Scientist: What surface does this minibinder cover on its target, bacterial 6-carboxy-5,6,7,8-tetrahydropterin synthase?

Colleague: Mostly loops and strands, where several histidines lie among hydrophobic side chains, charged groups and accessible backbone. All the structures and binding effects we discuss are computed from modelled interfaces, not measured.

Scientist: The target sequence is: MPLVYVTRRMHFSAGHRLHAESLDEETNRGIYGACNNPLGHGHNYDLEVTVRGEPDPVTGMVMDIKTLKDLIQKEVIDPMDHKFLNVEVPFLARQVPTAENIVVAIWRVLQDKLAGVELYRLKLYETERNIVEYYGA

The starting binder is: EEYYEVKSASLKDGKVTVTLVRGDEEYTIEYSLPFRDGDVYRSWLFEDDENGNLINLFAFEFDKNGNLIGAEPFVFSEDFPY

Structure prediction before any mutation:
């Protein structure tokens, strides 16, 4: 049976501040620069979620695309969209909300919620040019 | 590009009230306070275009008495905010 990769791309907008509580103010400003602004800044994020599996021999689907969309919407997009990530998104609590930490946290949210398929890759576009990928390890 | 400017913002009884203006247009929004950080309160208001893309983020900071002490809109950069 062939192994097929299916990607769903979703959008959300969010604000954030890059600030590490364990570092002093001068060090934070040095590391993060403008991204350390206490009032924050925002991005239009795109998220690709890729799952993989064998197409069902009767239906021909790896996974129902609507089911995948609804899961991502409920577990990831709704909690993150139009939120200030530092304080309004529980699964990011106590983390600096870098694109890297965001994708790892999203993986943890999704990994045990997919039935019959394997979560393969997350790809997060923080901007058109700032992109982070995560493969689970 | 063309967006509203903040005329006033206040915090009372856990609710933020913001008045925005654009030329002769004015409207007021009220919402619940999302975040306390020590002796200050912070709140964010998202302005989208027709397609749901964020075009402005207004940020407000209030003291413990509800007085506005900081307010800035900022522009998203699709590349970086440089």
């Amino acid at each position: 049976m062939p192994l097929v990769y299916v990607t769903r791309r979703m959008h959300f907008s969010a604000g954030h501040r890059l600030h590490a509580e364990s570092l002093d103010e001068e060090t934070n400003r040095g590391i993060y620069g403008a991204c350390n602004n206490p009032l924050g800044h925002g991005h239009n994020y795109d998220l690709e979620v890729t799952v993989r599996g064998e197409p069902d021999p009767v239906t021909g689907m790896v996974m129902d695309i609507k089911t995948l969309k609804d899961l991502i919407q409920k577990e990831v997009i709704d909690p993150m969209d139009h939120k200030f990530l530092n304080v309004e998104v529980p699964f990011l609590a106590r983390q600096v909300p870098t694109a890297e930490n965001i994708v790892v946290a999203i993986w943890r949210v999704l990994q045990d919620k997919l039935a019959g398929v394997e979560l393969y890759r997350l790809k997060l576009y923080e901007t058109e040019r700032n992109i982070v990928e995560y493969y689970g390890a | 590009e063309e967006y509203y400017e903040v005329k006033s913002a206040s915090l009372k009884d856990g609710k933020v009230t913001v008045t925005l203006v654009r030329g002769d247009e004015e409207y007021t929004i009220e919402y619940s306070l999302p975040f306390r950080d020590g002796d200050v309160y912070r709140s964010w208001l998202f302005e989208d275009d027709e397609n749901g893309n964020l075009i402005n983020l207004f940020a407000f900071e209030f003291d413990k008495n509800g007085n506005l002490i900081g307010a800035e809109p900022f522009v998203f950069s699709e590349d970086f905010p440089y």

We judge each step against the best design so far, the incumbent, and substitutions are always in the binder. What does Leu54Met + Tyr82Arg do?

Colleague: It is predicted to boost binding, and both loop substitutions carry forward. Met54 keeps leucine's contact with target Ser13 and backbone hydrogen bond to Asn44, while adding packing against Gly42, His43 and Asn44. Tyr82 has no steady partner, whereas Arg82 hydrogen-bonds through its backbone to target His16 and His43, touches Leu18 and forms a salt bridge with Glu100. Either long, flexible side chain could contribute.

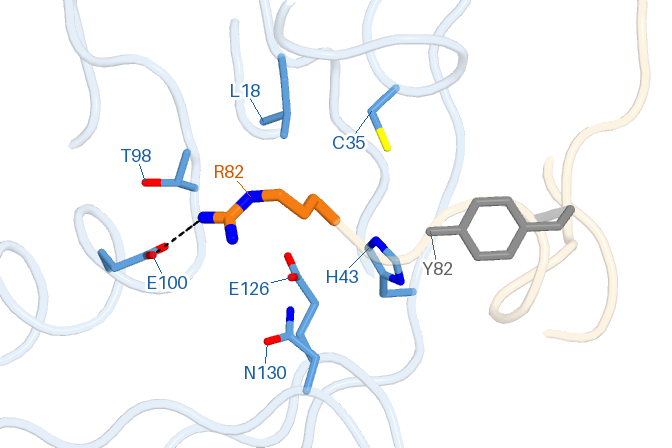
Tyr82Arg, with the old binder laid onto the new pose, shows the old side chain in gray, the new in orange and target residues, including Leu18, His43 and Glu100, in blue. Dashes in these pictures mark polar contacts in a single prediction; the discussion ignores those that don't recur across predictions.

Scientist: And Phe46Pro + Arg82Tyr?

Colleague: Predicted affinity is far lower. The variant cannot be placed reliably, so its contacts are unknown. It gives up Arg82's charge and the ring that meets target Ser13, Ala14, His82 and Lys83. Proline may also distort the binder's fifth strand.

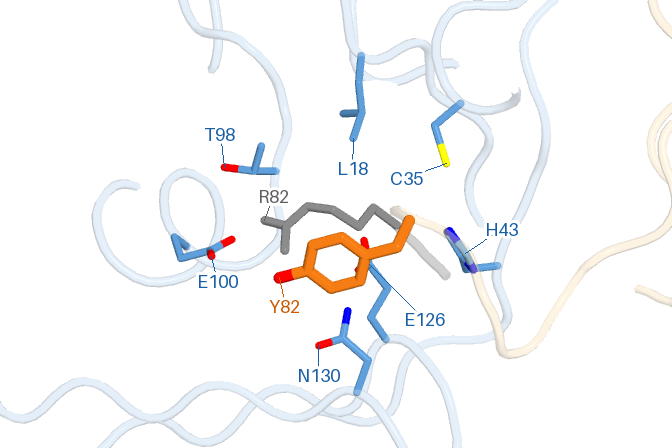
Arg82Tyr near target Leu18, His43 and Glu100, with the variant laid onto the earlier pose.

Scientist: What about Glu2Asp + Met54Ile?

Colleague: That is predicted to diminish binding. Binder position 2 makes no steady contact either way. Ile54 reaches target His82 but stops packing against Gly42, His43 and Asn44, suggesting that a shorter, branched side chain follows this strand less well.

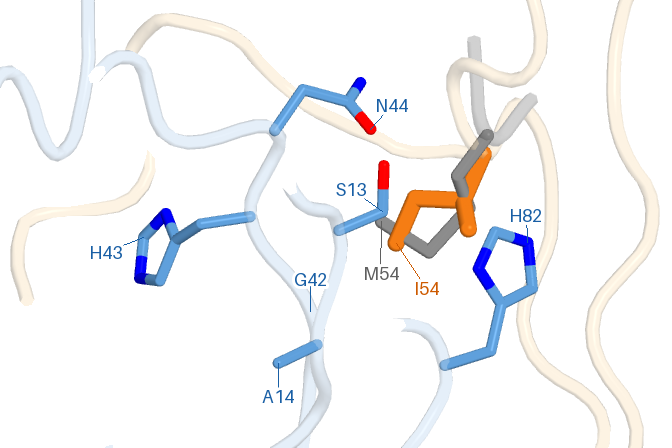
Met54Ile beside target Ser13, Gly42, His43, Asn44 and His82.

Scientist: How does Arg42Trp + Trp44Val + Arg82Tyr fare?

Colleague: Predicted affinity is much lower. Trp42 loses arginine's faint contact with target Pro38 and Leu39. Val44 still meets target Phe84, but lacks tryptophan's reach to Val87 and hydrogen bond to the Leu39 backbone. Tyr82 makes backbone hydrogen bonds but cannot supply the salt bridge. These losses can't be weighed separately.

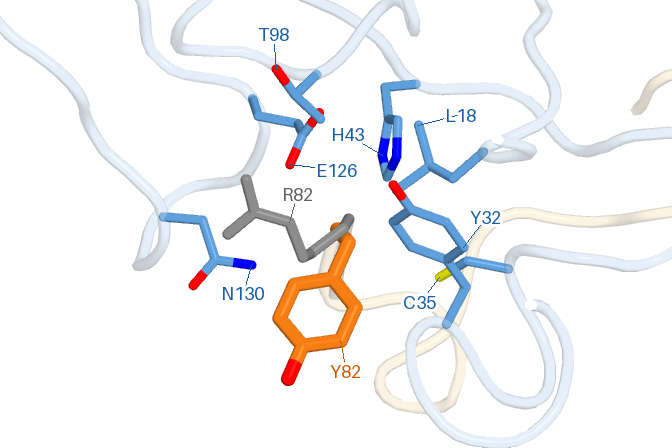
Arg82Tyr among target Leu18, Cys35 and His43.

Scientist: What happens with Phe46Ser + Pro81Arg?

Colleague: Binding is predicted to diminish sharply. Ser46 only grazes target His82, where phenylalanine covers a whole patch, and Arg81 loses proline's backbone hydrogen bond to target Asn130. Binder Trp44 also lets go of target Leu39 and Val87, so the neighbouring rings may support each other.

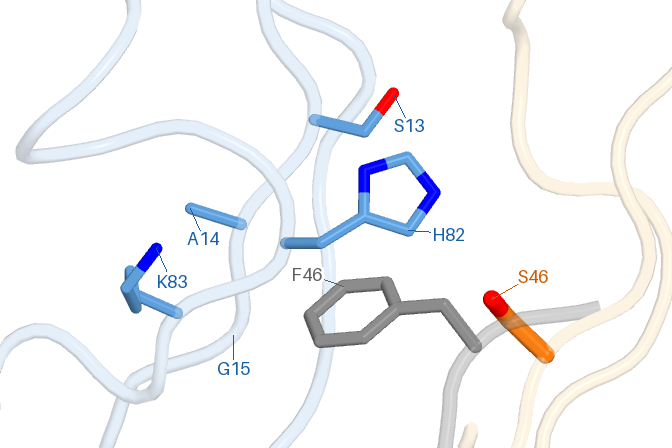
Phe46Ser facing target Ala14, His82 and Lys83.

Scientist: And Phe46His + Pro81Tyr?

Colleague: Again, predicted affinity is far lower. Tyr81 preserves the bond to target Asn130, but His46 touches only target His82. A smaller, more polar ring seems a poor substitute for phenylalanine, though its effect isn't isolated.

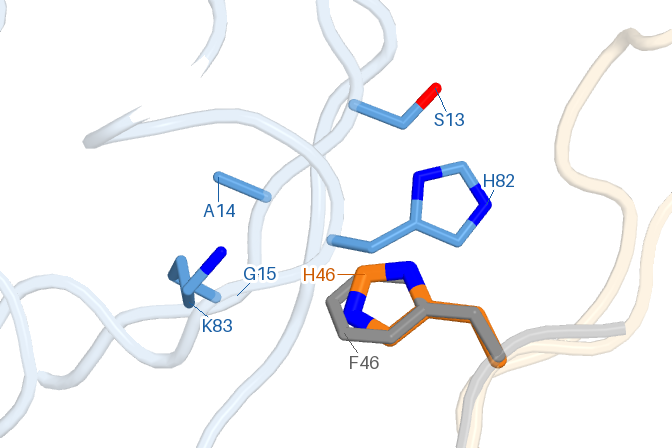
Phe46His near target Ser13, Ala14, His82 and Lys83.

Scientist: What comes of Tyr31Thr + Asn53Arg?

Colleague: Predicted affinity is higher, making this the incumbent. Binder position 31 has no steady contact before or after. Asn53 merely brushes target His11 and Asn44, while the longer arginine lies against both and hydrogen-bonds to His11. Next door, Met54 gains a backbone hydrogen bond to target Ser13. A better-seated loop plausibly explains the gain.

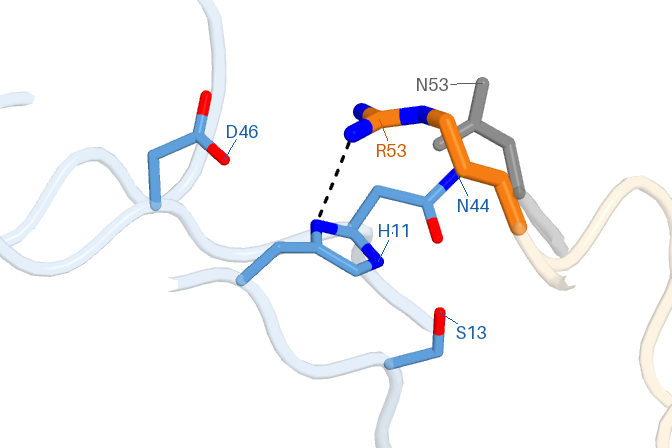
Asn53Arg alongside target His11, Ser13 and Asn44.

Scientist: How about Leu57Ala + Phe80Pro?

Colleague: The pair is predicted to diminish binding greatly. Leu57, on the binder's sixth strand, and Phe80, in a loop, both rest against target His41, and Phe80 also meets Cys35. Neither smaller replacement holds a contact, probably leaving that patch poorly covered.

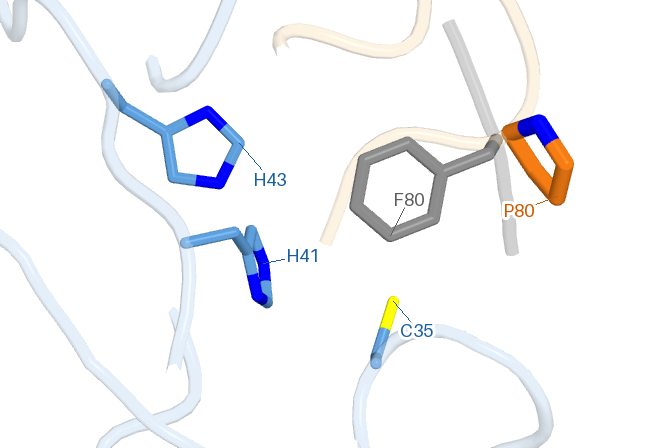
Phe80Pro beside target Cys35, His41 and His43.

Scientist: And Phe35Val + Leu57Gly?

Colleague: Predicted affinity is much lower. Val35, on the fourth strand, still touches target Val87, but glycine has no side chain to offer target His41. Binder Trp44 also loses its hydrogen bond. Glycine's flexibility may loosen the sheet as well.

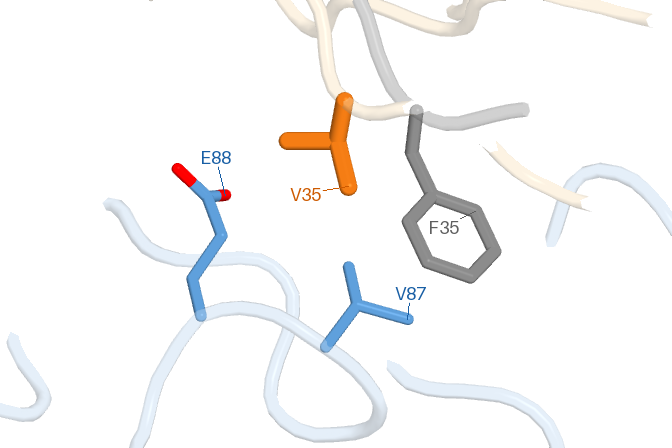
Phe35Val opposite target Val87 and Glu88.

Scientist: What does Glu47Val + Pro73Val + Phe80Tyr give?

Colleague: This step is predicted to boost binding, and all three substitutions join the incumbent. Tyr80 retains the ring's contacts with target Cys35 and His41, adding packing against Ala34 and a hydrogen bond to its backbone. Neither valine steadily touches the target, but valine suits strands and may stabilize the binder's sheet, so tyrosine can't take sole credit.

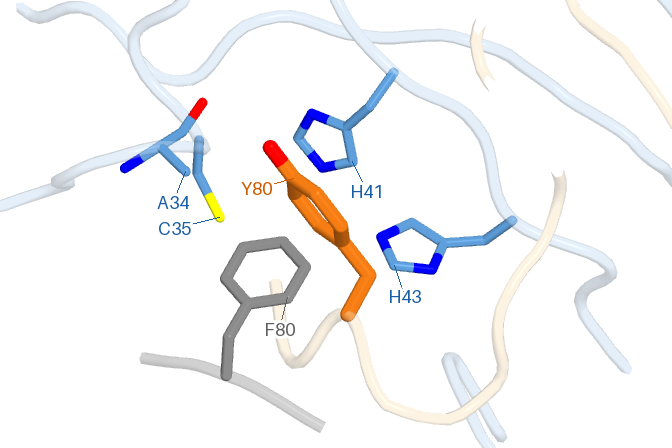
Phe80Tyr near target Ala34, Cys35 and His41, with the old binder laid onto the new pose.

Scientist: Where does Phe46Pro + Glu61Leu + Tyr80Phe lead?

Colleague: To far lower predicted affinity. Pro46 keeps target His82 but loses Ala14 and Lys83, and binder Trp44 separates from target Leu39 and Val87. Without the hydroxyl, Phe80 loses the bond to target Ala34. Leu61 meets target Leu39 just as glutamate does.

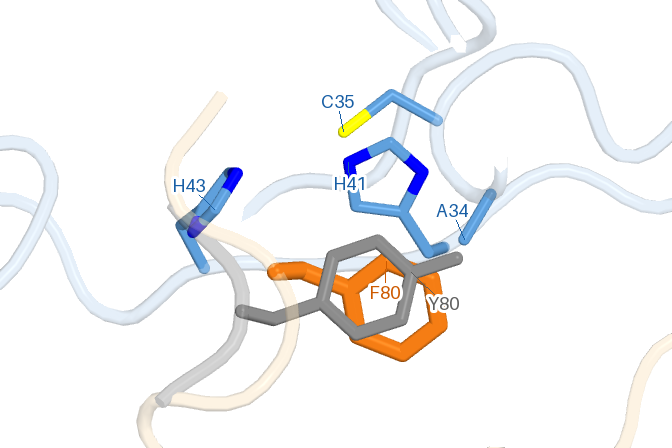
Tyr80Phe beside target Ala34, Cys35 and His41.

Scientist: And Asp48Thr + Phe74Tyr?

Colleague: Binding is predicted to diminish. Thr48 still touches target His82, but without aspartate's hydrogen bond. On the seventh strand, Tyr74 keeps the packing against target His41 and Gly42 and adds a bond to the Gly42 backbone. That new bond apparently doesn't offset the pair's costs.

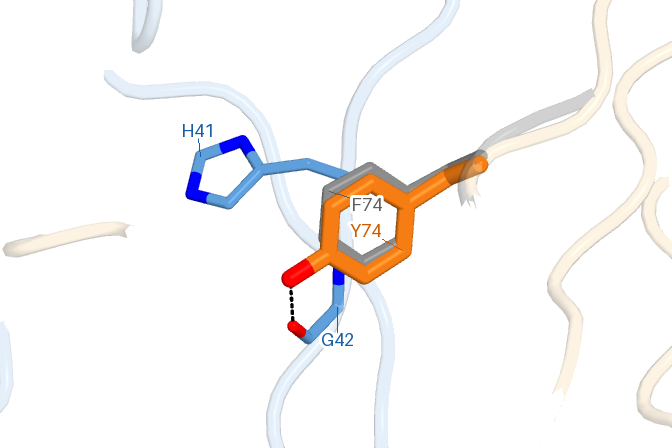
Phe74Tyr next to target His41 and Gly42.

Scientist: What is the effect of Phe35Leu + Glu61Tyr?

Colleague: Predicted affinity is much lower, which the local contacts don't explain: Leu35 still meets target Val87 and Glu88, and Tyr61 still meets target Leu39. Farther away, binder Glu78 and Tyr80 lose their hydrogen bonds to the target backbone, perhaps reflecting a shifted fit.

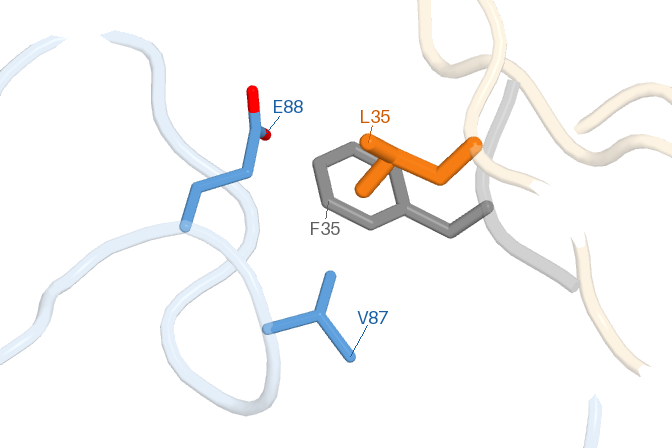
Phe35Leu facing target Val87 and Glu88.

Scientist: How about Ala59Met + Glu72Asp?

Colleague: These strand substitutions are predicted to diminish binding. Met59 adds target Gly40 to alanine's contact with Leu39. But Asp72, one carbon shorter than glutamate, loses the hydrogen bond to target Asn37 and only skims Leu39. Reach seems to matter even when charge is preserved.

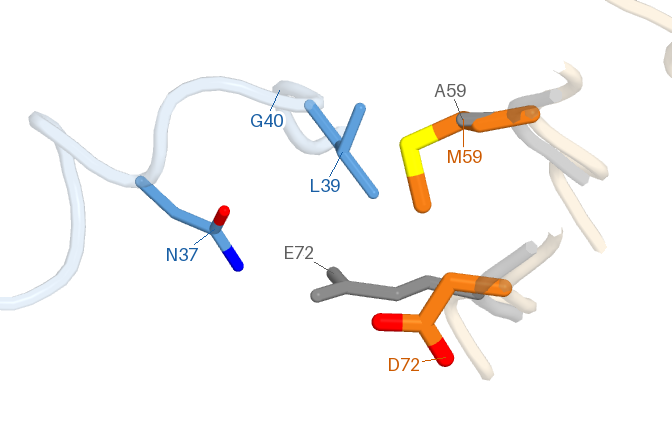
Ala59Met + Glu72Asp around target Asn37, Leu39 and Gly40.

Scientist: And Phe46Asp + Glu72Arg?

Colleague: Predicted affinity ends up far lower. Asp46 hydrogen-bonds to target His82 but gives up Ala14 and Lys83, while Arg72 loses the bond to target Asn37. Binder Trp44 again releases target Leu39 and Val87. A polar bond appears to be poor compensation for these losses.

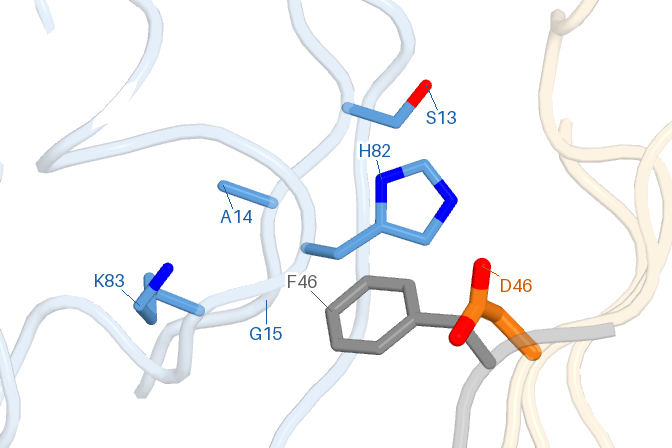
Phe46Asp near target Ala14, His82 and Lys83.

Scientist: What follows from Trp44Phe + Met54Leu?

Colleague: Binding is predicted to diminish steeply. Phe44 keeps target Phe84 but misses Val87, and it lacks the indole nitrogen that can donate a hydrogen bond to the Leu39 backbone. Leu54 loses contact with target His43 and the backbone bond to Ser13. Similar hydrophobic character seems insufficient for this pair.

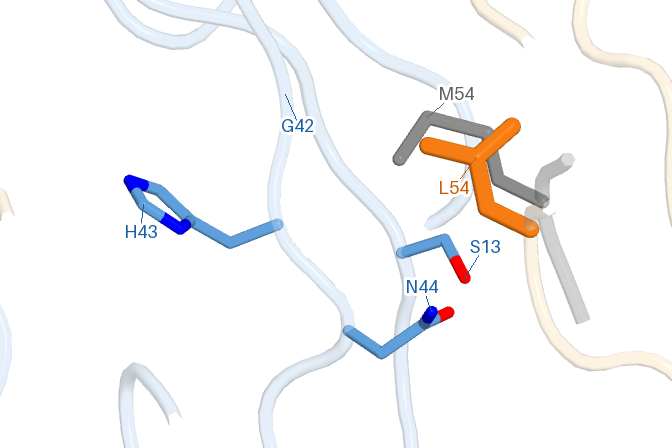
Met54Leu among target Ser13, Gly42, His43 and Asn44.

Scientist: How does Gly52Ser + Phe76Thr compare?

Colleague: Its predicted affinity is much lower. Ser52 loses glycine's glancing contacts, and its loop neighbours slip: Arg53 leaves target Asn44, and Met54 loses its bond to target Ser13. Thr76 touches target Gly42 and His43 and trades phenylalanine's packing against Asn44 for a hydrogen bond. Altered loop shape or the missing ring could be responsible.

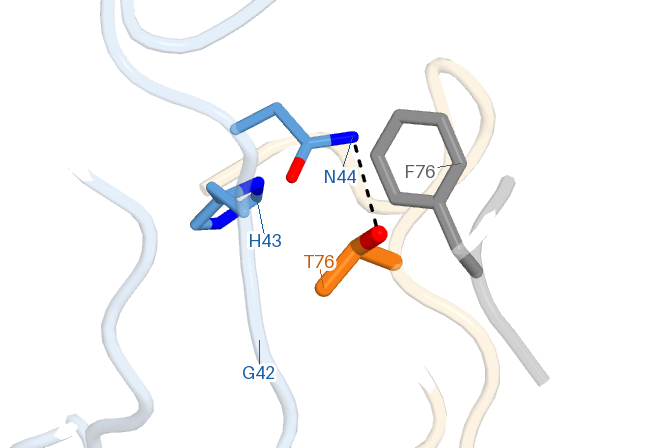
Phe76Thr alongside target Gly42, His43 and Asn44.

Scientist: And Phe35Leu + Leu57Tyr + Phe74Tyr?

Colleague: Together they are predicted to diminish binding. Tyr57 extends beyond target His41 to Gly15, Gly40 and Gly42, and bonds to the Leu39 backbone. Yet binder Leu35 and Tyr74 lose steady contact. Both keep their partners in earlier steps, so the bulky Tyr57 may be displacing them.

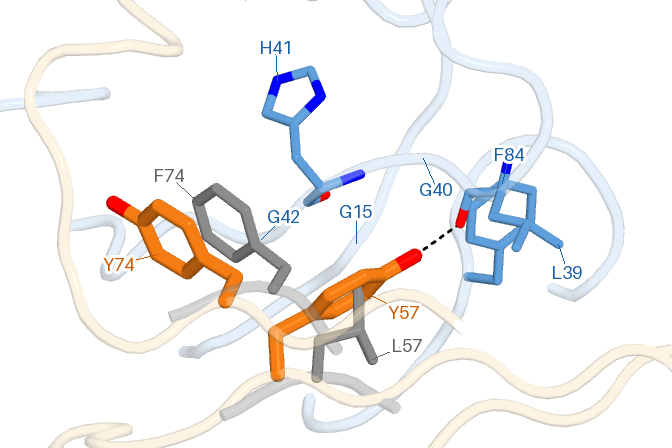
Leu57Tyr + Phe74Tyr around target Gly15, Leu39, Gly40, His41 and Gly42.

Scientist: What about Leu57Ala + Glu72Pro?

Colleague: Predicted affinity is far lower. Ala57 falls short of target His41, and Pro72 loses target Asn37 and Leu39. Binder Phe74 also comes away from target His41 and Gly42, possibly because proline disrupts the strand it shares.

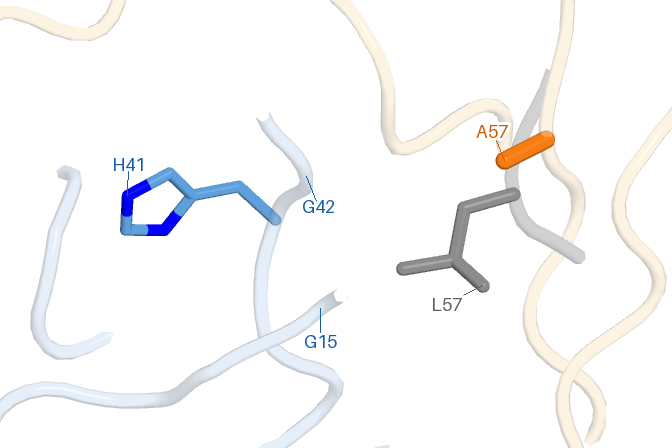
Leu57Ala facing target Gly15, His41 and Gly42.

Scientist: Which design comes out best overall?

Colleague: The one carrying Tyr31Thr + Glu47Val + Asn53Arg + Leu54Met + Pro73Val + Phe80Tyr + Tyr82Arg. Its predicted affinity is far higher than the starting binder's, and its interface is modelled with confidence.

Its sequence is: EEYYEVKSASLKDGKVTVTLVRGDEEYTIETSLPFRDGDVYRSWLFVDDENGRMINLFAFEFDKNGNLIGAEVFVFSEDYPR

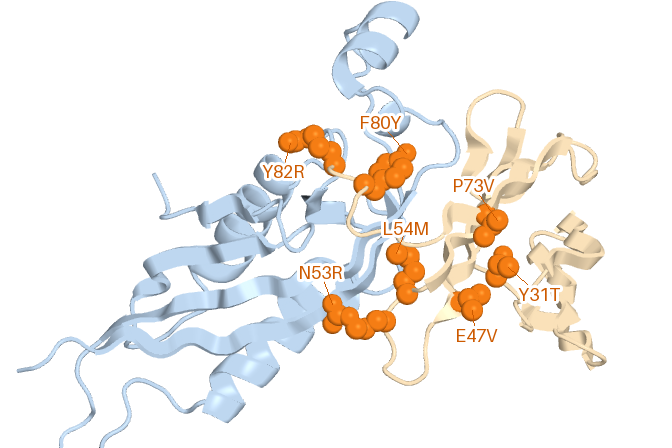
The whole final complex, with the target pale blue, the binder pale orange and side chains that differ from the start as orange spheres.

Scientist: So what does this target want from a binder?

Colleague: The predictions favor a sheet with well-fitted hydrophobic side chains: Trp44 against target Phe84 and Val87 and bonded to the Leu39 backbone, Phe46 against target Ala14, His82 and Lys83, and Leu57 against target His41. Binder Phe35, Phe74 and the loop residue Phe76 extend that cover. Asp48 and Glu72 provide acidic groups that reach target His82 and Asn37, respectively.

In the binder's loops, they favor long side chains at Arg53 and Met54 near target Asn44, a hydroxyl-bearing ring at Tyr80 for target Ala34, and a positive charge at Arg82 opposite target Glu100.

They disfavor small or polar replacements for Phe46, shrinking Trp44 or Leu57, and prolines in the contacting strands. Because the substitutions come in groups, these individual preferences remain inferences. Across the steps, a new hydrogen bond tends to accompany higher predicted affinity only when the main existing contacts survive.